Fitting a nanobody to the helices of a PLC-beta PH domain-containing protein

A surface that mixes charged, polar and greasy groups poses a chemical problem: a binder must cover the hydrocarbon while replacing the hydrogen bonds that nearby polar groups had made with water. The target here, a PLC-beta PH domain-containing protein from Clupeocephala fishes, offered such a surface across its helices and adjoining loops. The structures and binding changes below were all computed from modelled interfaces, and none was measured.

Target sequence: MASAQPGVHALKLQPPSVSHTLRTGSNFIKWDEDLSTVTPVTLCVDPHGFYLYWTDQNKETELLELTLIKDVRTGRNTKTPKEAKLRELLDVGNLVGRLENRMVTVVTALDLVNINQLNFIATQEDEAKLWCEALFSLSSNLLSHNLSRDQSLLKILMTLGL

Starting nanobody: QVQLVESGGGLVQAGGSLRLSCAASGFIENFVEMAWYRQAPGKEREWVAAIALRTNYRKYADSVKGRFTISRDNAKNTVYLQMNSLKPEDTAVYYCYVGLYREYWGQGTQVTVSA

Computed backbone of the complex, before any changes:
């Protein structure tokens, strides 16, 4: 009887569950192509699956709504630093794998004209592939969830103690 | 619906080994990662190890690095935890876990390591 009610099942969407690695976070190097800078960050998804956020060594945190993500790329479809000195720096510590395959590029769109990219360099190729797959899956699924943006922001601020 | 069934727990003396299995059934093609957690009496559940289902990425809690190995057999939809050099501190109920759109936990398997 309850299953016959129109619209009720769409309103009972369960929040997405964030995988362990995304929830606890991973160490990345964020590359800003325009400034030619790299910043070590910890990249995380909030436990409720609404925000990607990253925290630098000064404990400054930036957030991106997952609904703004239009694509997540790794490998041949990514840009990488071209300077040999910067590429050598990014391979410090005997990291296994090519820089291109450690890149996670998050493609965002704020409007129909402006498309932006956030470039995160993983420590391993397999880690980059996991993040790329998981972020794409989460961002694609969030189009079916209709939760208030303000409620999601409040929850992540509470999680971060802000 | 997704179901997770752990097996392989038991009683073992310190220094011994056990191999845990977690068999998954249902809609598993949406999952990207599986993990093991454990809970000792009177303690909070803690993460032990995780494995990506479609890459070679694996990670371990510091307390088990070098002693535990996580692996998978995707043809059988099964993840394994090989536990070597077991210590009494490893005594706990071990749970397997998957989550991307929804959290799924197994019922757990008891591991007891005697001195």
């Amino acid at each position: 009887m309850a299953s016959a009610q129109p619209g009720v099942h769409a309103l009972k969407l369960q929040p997405p569950s964030v995988s362990h690695t995304l929830r606890t976070g991973s160490n990345f190097i964020k590359w800003d192509e325009d400034l030619s800078t790299v910043t070590p960050v910890t990249l995380c998804v909030d436990p409720h699956g609404f925000y990607l956020y990253w925290t630098d060594q000064n404990k400054e945190t930036e957030l991106l709504e997952l609904t703004l993500i239009k694509d997540v790329r790794t490998g041949r479809n990514t840009k990488t630093p071209k300077e040999a000195k910067l590429r050598e720096l990014l391979d410090v510590g005997n990291l296994v794998g090519r820089l291109e395959n450690r890149m996670v590029t998050v493609v965002t769109a704020l409007d129909l004209v402006n498309i932006n990219q956030l470039n995160f360099i993983a420590t391993q190729e397999d880690e980059a592939k996991l993040w790329c797959e998981a972020l794409f899956s989460l961002s694609s699924n969030l189009l079916s969830h209709n939760l208030s943006r303000d409620q999601s922001l409040l929850k992540i601020l509470m999680t971060l103690g802000l | 619906q997704v179901q997770l069934v752990e097996s392989g727990g038991g009683l073992v003396q310190a220094g011994g080994s056990l191999r845990l299995s977690c068999a998954a059934s249902g809609f598993i093609e949406n999952f990207v990662e599986m993990a093991w957690y454990r809970q000792a009496p009177g303690k909070e559940r803690e993460w032990v190890a995780a494995i990506a289902l479609r890459t070679n990425y694996r990670k371990y809690a510091d307390s088990v690095k070098g002693r535990f190995t996580i692996s998978r057999d995707n043809a059988k939809n099964t993840v394994y935890l090989q536990m070597n050099s077991l210590k009494p501190e490893d005594t706990a109920v071990y749970y397997c876990y998957v989550g991307l759109y929804r959290e799924y936990w197994g019922q757990g398997t008891q591991v007891t390591v005697s001195a």

Numbering runs sequentially along each chain and follows no antibody scheme. At the start, the nanobody's CDR1 loop reached the target's His20, Thr21, Leu130 and Glu133. CDR2 lay along the target helix from Asp126 to Glu133, and CDR3 met the target's Ser17, Ser19, Leu138 and Asn141. Every substitution was made in the nanobody, and each mutant was compared with the template, the best design up to that point.

(1) Tyr57Arg replaced a CDR2 ring that lay against the target's Gln124, Asp126, Glu127 and Leu130 and hydrogen-bonded to Glu127. The mutant was predicted to bind far worse, with no reliable binding arrangement. Arginine might seem suited to the target's acids, but a flexible, charged chain probably could not cover the leucine as a ring did.

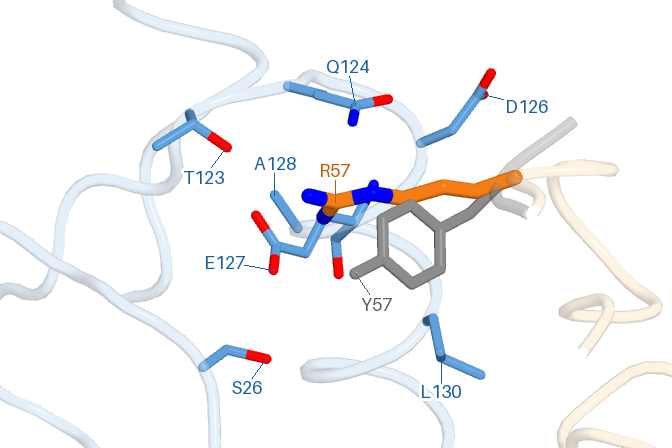
Tyr57Arg laid onto the template's pose near target Asp126, Glu127 and Leu130, with the old side chain gray, the new one orange and target residues blue. Throughout, dashed lines are the polar contacts of just the one model drawn; only those that persist from model to model count as bonds in the text.

(2) Gly99Ile and Leu100Ile changed CDR3, where the glycine made a backbone hydrogen bond with the target's Ser19 and the leucine touched its Leu138. The modelled interaction became much weaker, and the nanobody's placement was uncertain. Adjacent beta-branched residues may have strained the loop, although neither could be blamed individually.

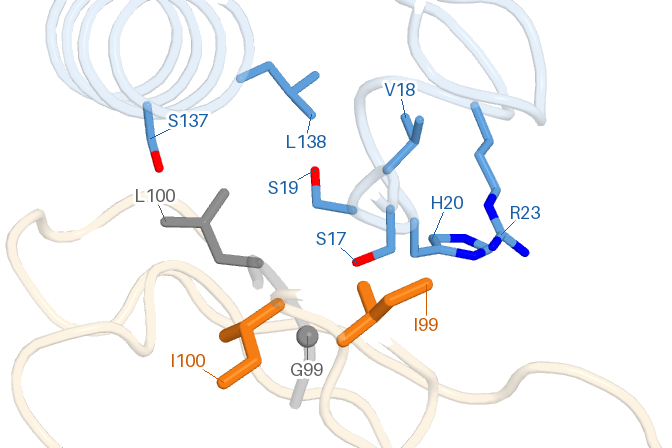
Gly99Ile and Leu100Ile with target Ser17, Ser19 and Leu138.

(3) Val32Arg was paired with Thr55Tyr. The valine rested on the target's Leu130 and Glu133, while the threonine hydrogen-bonded to the backbone of target Asp126 and touched Lys129 beside it. The result was a much poorer predicted binder with no dependable pose. Either enlarged side chain could have crowded the helix.

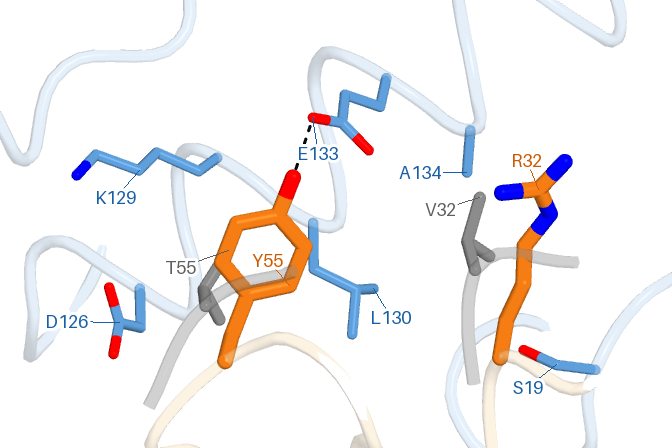
Val32Arg and Thr55Tyr with target Asp126, Lys129, Leu130 and Glu133.

(4) Arg54Tyr removed a salt bridge to the target's Glu133, and Tyr57Phe removed the hydroxyl that bonded to its Glu127. Together they were expected to reduce affinity greatly, and no convincing complex emerged. Both gave up a polar partner for a target carboxylate, so this mutant alone could not separate their effects.

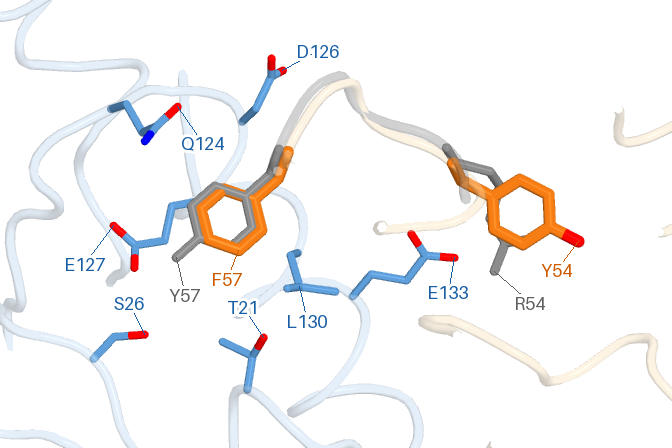
Arg54Tyr and Tyr57Phe with target Glu127, Leu130 and Glu133.

(5) Tyr57Lys took away the ring over the target's Glu127 and Leu130, while Glu103Gly removed a CDR3 side chain that only grazed its Ser17. Predicted binding was far worse, without a well-defined pose. The parallel with mutant 1 suggested that positive charge was no substitute for the ring, though the glycine may have contributed.

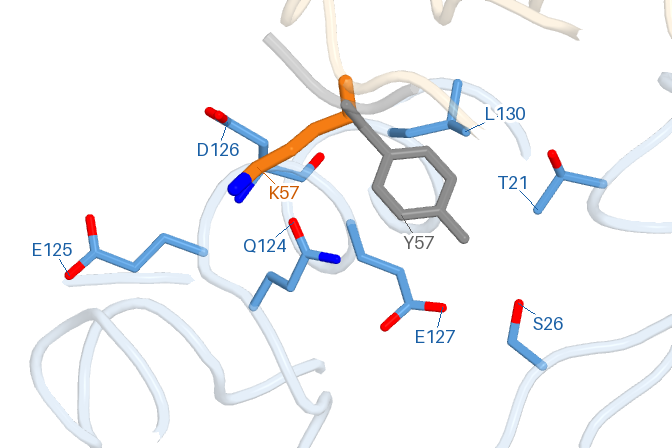
Tyr57Lys overlaid on the template's pose near target Asp126, Glu127 and Leu130.

(6) Gly99Arg put a long, charged side chain on the residue whose backbone bonded to the target's Ser19. The modelled interaction weakened sharply, and the nanobody found no settled position. The space beside this target loop may have been too limited for arginine.

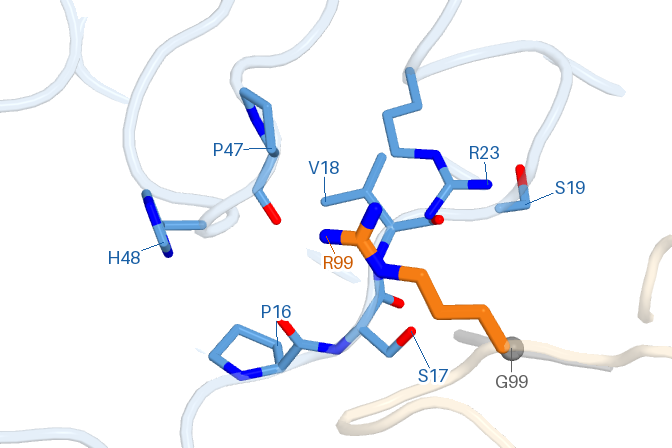
Gly99Arg overlaid on the template's pose near target Ser17, Ser19 and Arg23.

(7) Thr55Ser and Tyr57Phe trimmed a methyl group from the residue bonded to target Asp126 and a hydroxyl from the ring bonded to target Glu127. This mutant was predicted to bind better and became the template. Ser55 kept the bond to the target's Asp126 backbone, and Phe57 still covered its Gln124, Asp126, Glu127 and Leu130. The ring apparently mattered more than its hydroxyl, though the gain belonged to the pair. In hindsight, Arg54Tyr was the likelier problem in mutant 4.

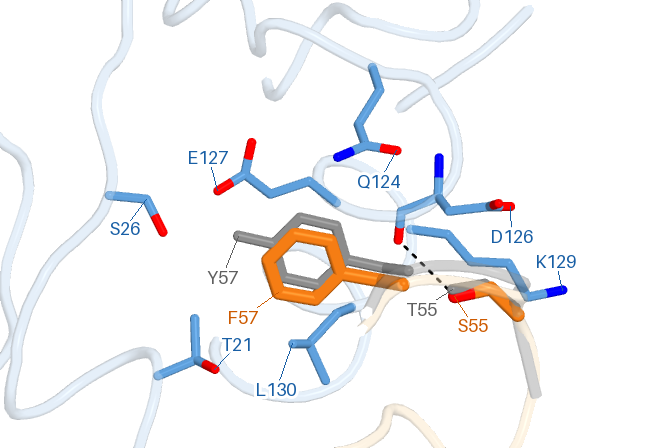
Thr55Ser and Tyr57Phe with target Asp126, Glu127, Lys129 and Leu130.

(8) Glu33Asp shortened a CDR1 acid that hydrogen-bonded to the target's Thr21 side chain and to its backbone at His20 and Thr21. Phe57Ala simultaneously removed the ring over target Leu130. A large reduction in affinity was expected, and no trustworthy pose remained. Aspartate may have fallen short of its partners, and alanine probably left the leucine uncovered.

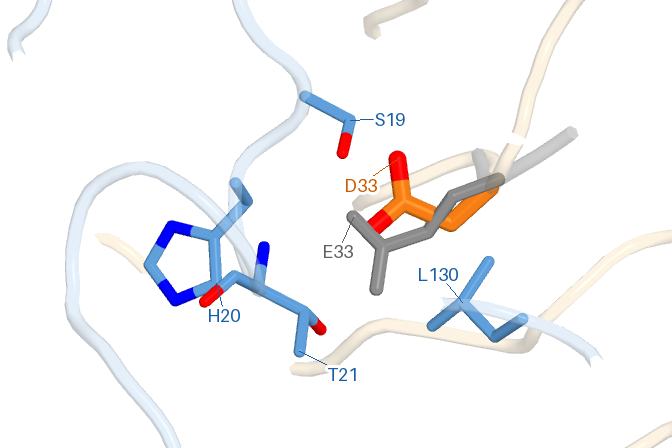
Glu33Asp overlaid on the template's pose near target Ser19, His20 and Thr21.

(9) Gly99Val and Glu103Asp altered the backbone partner of target Ser19 and the acid that skimmed target Ser17. Predicted binding was essentially unchanged, so the template stayed. Val99 rested against both serines and Asp103 hydrogen-bonded to Ser17, but the backbone bonds from nanobody positions 99 and 101 to those serines disappeared. The gains and losses may have cancelled.

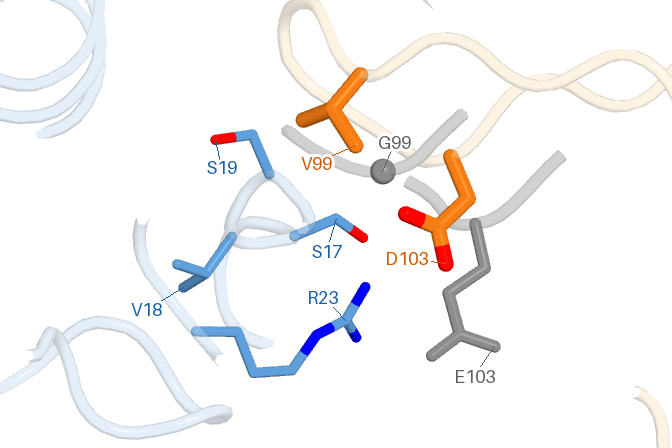
Gly99Val and Glu103Asp with target Ser17, Val18 and Ser19.

(10) Glu33His exchanged the carboxylate bonded to the target's His20 and Thr21 for an imidazole ring. On its own, it made a far poorer predicted binder that could not be placed reliably. A carboxylate is well suited to accepting hydrogen bonds from backbone amides and a hydroxyl, and histidine probably could not reproduce that geometry.

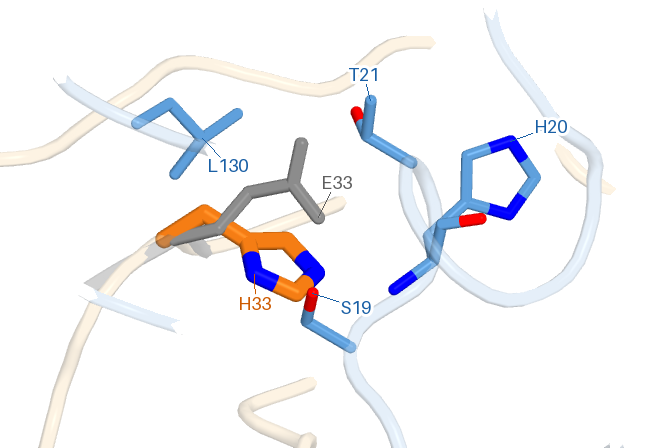
Glu33His overlaid on the template's pose near target His20, Thr21 and Leu130.

(11) Ala52Ser added a hydroxyl to a CDR2 residue touching target Leu130, and Glu103Asp shortened the acid at the fringe of target Ser17. The modelled interaction stayed about as strong, and neither was kept. Ser52 still touched the leucine and Asp103 hydrogen-bonded to the serine, but a bond at the interface's edge may gain little over one with water.

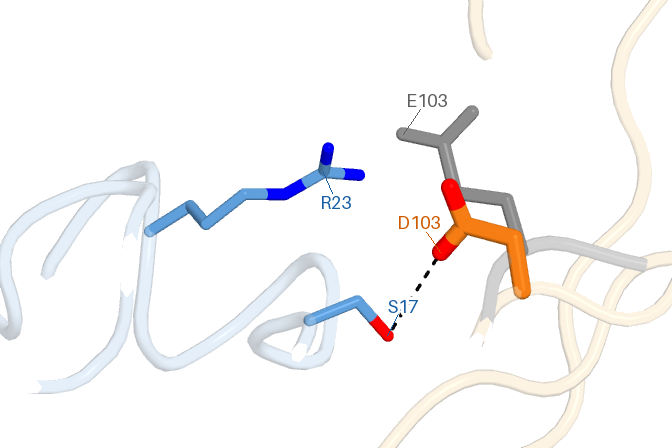
Glu103Asp with target Ser17 and Arg23.

(12) Phe57Met replaced the ring on the target's Gln124, Asp126, Glu127 and Leu130 with a flexible hydrophobic chain. It was predicted to bind much worse. Met57 reached the target's Thr21, Asp126, Glu127 and Leu130, but the nanobody's Val32 and Ala52 lost contact with that leucine, and its Lys59 lost a hydrogen bond to target Thr24. Hydrophobicity alone seemed insufficient, perhaps because the rigid ring also seated its neighbors.

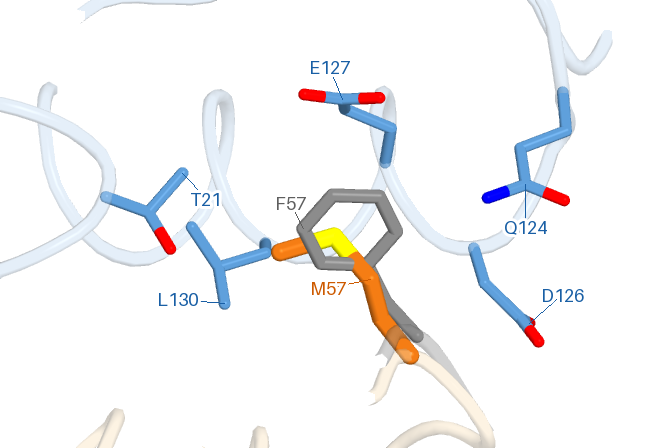
Phe57Met with target Thr21, Asp126, Glu127 and Leu130.

(13) Glu33Tyr and Arg54Asn replaced the acid bonded to target His20 and Thr21 and the base paired with target Glu133. The modelled interaction was far weaker, with no credible pose. Given mutant 10, losing Glu33 could have been enough, but the salt bridge was removed too.

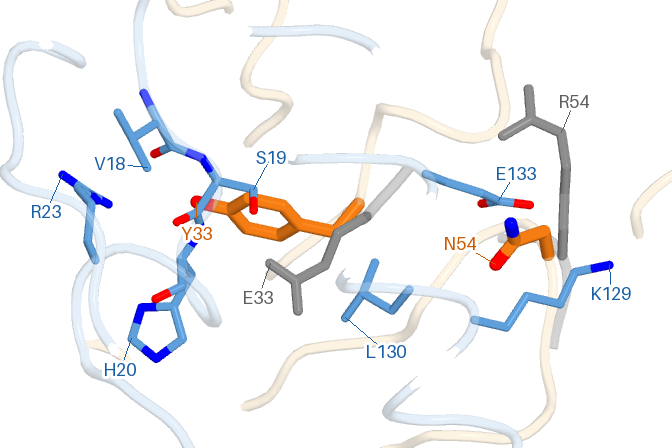
Glu33Tyr and Arg54Asn overlaid on the template's pose near target His20, Lys129 and Glu133.

(14) Arg102Glu reversed the charge of a CDR3 residue that only brushed the target's Gln14 and Ser17. It was expected to enhance affinity and joined Ser55 and Phe57 in the template. Glu102 itself hardly met target Ser17, while the nanobody's Glu33 lost its bond to the target's Thr21 backbone and its Tyr37 lost bonds to target His20 and Arg23. These contacts did not explain the gain.

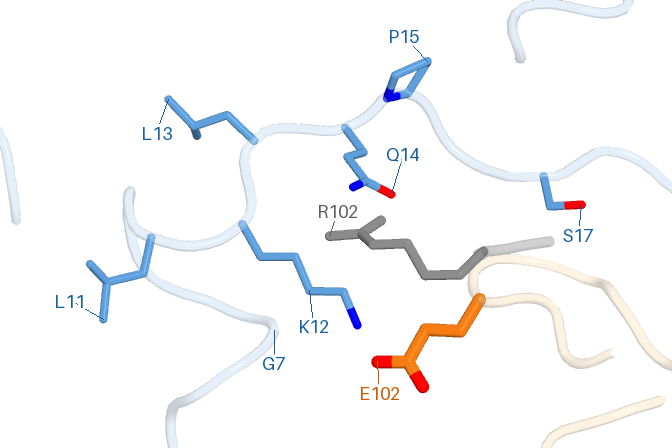
Arg102Glu with target Lys12, Gln14 and Ser17.

(15) Arg54Leu and Ser55Tyr removed the salt bridge to target Glu133 and enlarged the residue bonded to the target's Asp126 backbone. This was a much poorer predicted binder, and its placement was doubtful. Leucine could not pair with a carboxylate, and tyrosine at 55, as in mutant 3, may have been too bulky.

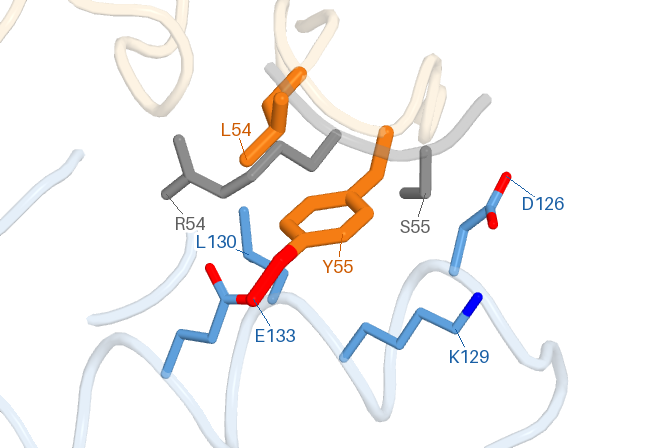
Arg54Leu and Ser55Tyr with target Asp126, Lys129 and Glu133.

(16) Leu100Ile and Glu103Ser changed a leucine touching the target's Ser137 and Leu138 and an acid that, in this template, hydrogen-bonded to its Ser17. The mutant was predicted to bind worse. Ile100 touched target Ala134 and Leu138 and made a backbone bond with Ser17, but Ser103 scarcely reached that serine, and the nanobody's Tyr101 left target Pro16. Those losses may have outweighed the bonds that the nanobody's Glu33 and Tyr37 regained.

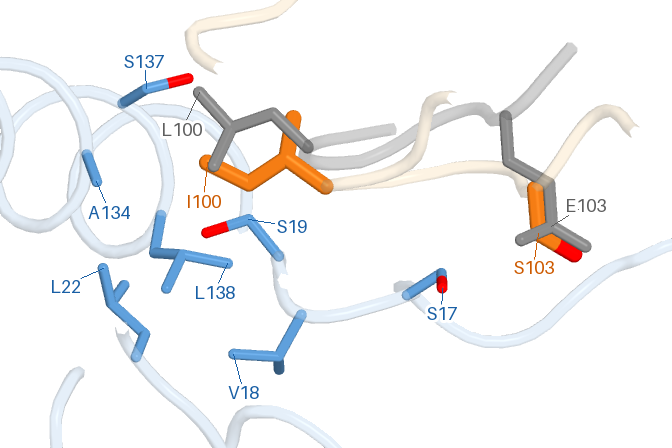
Leu100Ile and Glu103Ser with target Ser17, Ala134, Ser137 and Leu138.

(17) Arg54Asn and Leu100Phe altered the partner of target Glu133 and the residue against target Ser137 and Leu138. The expected fall in affinity was large. Asn54 hydrogen-bonded to the target's Glu133 and Lys129, and Phe100 lay on its Ala134 and Ser137, but the nanobody's Tyr97 and Glu103 lost their bonds to target Ser17. A neutral amide may have been a poor replacement for the salt bridge, or the larger ring may have displaced CDR3.

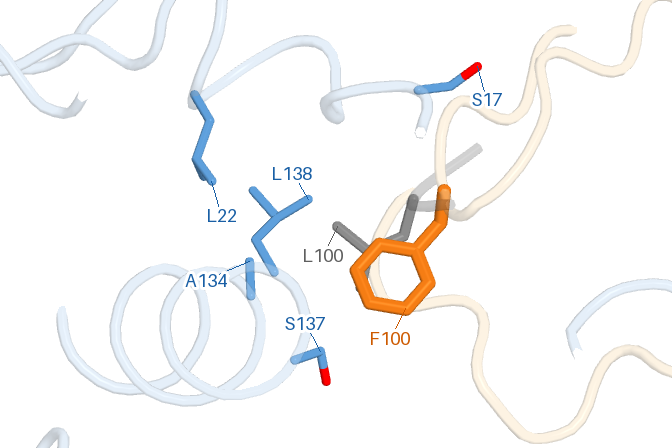
Leu100Phe with target Ala134, Ser137 and Leu138.

(18) Gly99Pro replaced a glycine that by now only grazed the target's Ser17 and Ser19, and Glu102Arg restored the original residue at the margin of target Ser17. The modelled interaction grew stronger, and both were kept. Pro99 packed against target Ser19, while Arg102 made no lasting contact. The nanobody's Ala52, Arg54 and Ser55 gained packing on the target helix, although its Glu103 lost the bond to target Ser17. This design differed from mutant 7 only by the proline, which therefore accounted for its advantage over that mutant, perhaps by stiffening CDR3 in a suitable shape.

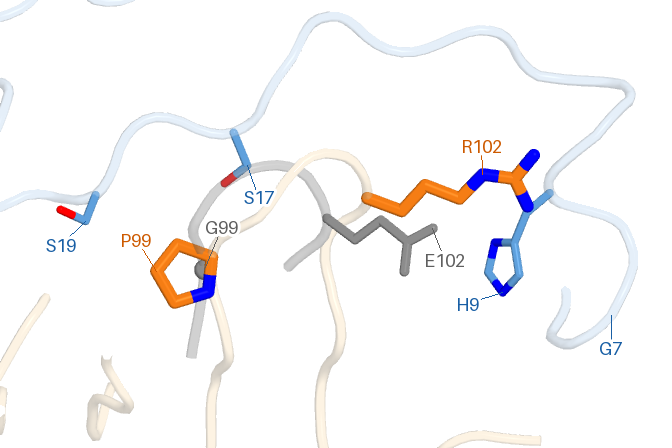
Gly99Pro and Glu102Arg with target Ser17 and Ser19.

Mutant 18 was the best design overall. Carrying Thr55Ser, Tyr57Phe and Gly99Pro, it was predicted to bind far better than the starting nanobody, with a confidently modelled interface.

Final nanobody: QVQLVESGGGLVQAGGSLRLSCAASGFIENFVEMAWYRQAPGKEREWVAAIALRSNFRKYADSVKGRFTISRDNAKNTVYLQMNSLKPEDTAVYYCYVPLYREYWGQGTQVTVSA

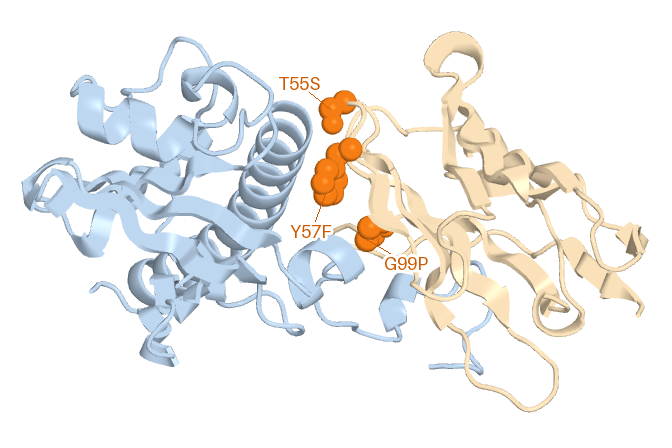
The final complex, with the target pale blue, the nanobody pale orange and the side chains that differ from the start as orange spheres.

The predictions favored a binder with glutamate at 33, hydrogen-bonded near the target's Ser19 and Thr21, and an aromatic ring at 57 covering the target's Asp126, Glu127 and Leu130. Along the same helix, they favored a small hydroxyl residue at 55 for the target's Asp126 backbone and arginine at 54 for its Glu133, although these positions were only changed alongside others. In CDR3, proline at 99 suited the target's Ser19, and neither mutant series at 100 gave reason to abandon leucine. Positions 102 and 103 were peripheral and more forgiving. The predictions argued against flexible or positively charged replacements for the ring at 57, histidine at 33 and arginine at 99, and, less directly, against bulk at 55 or loss of the charge at 54.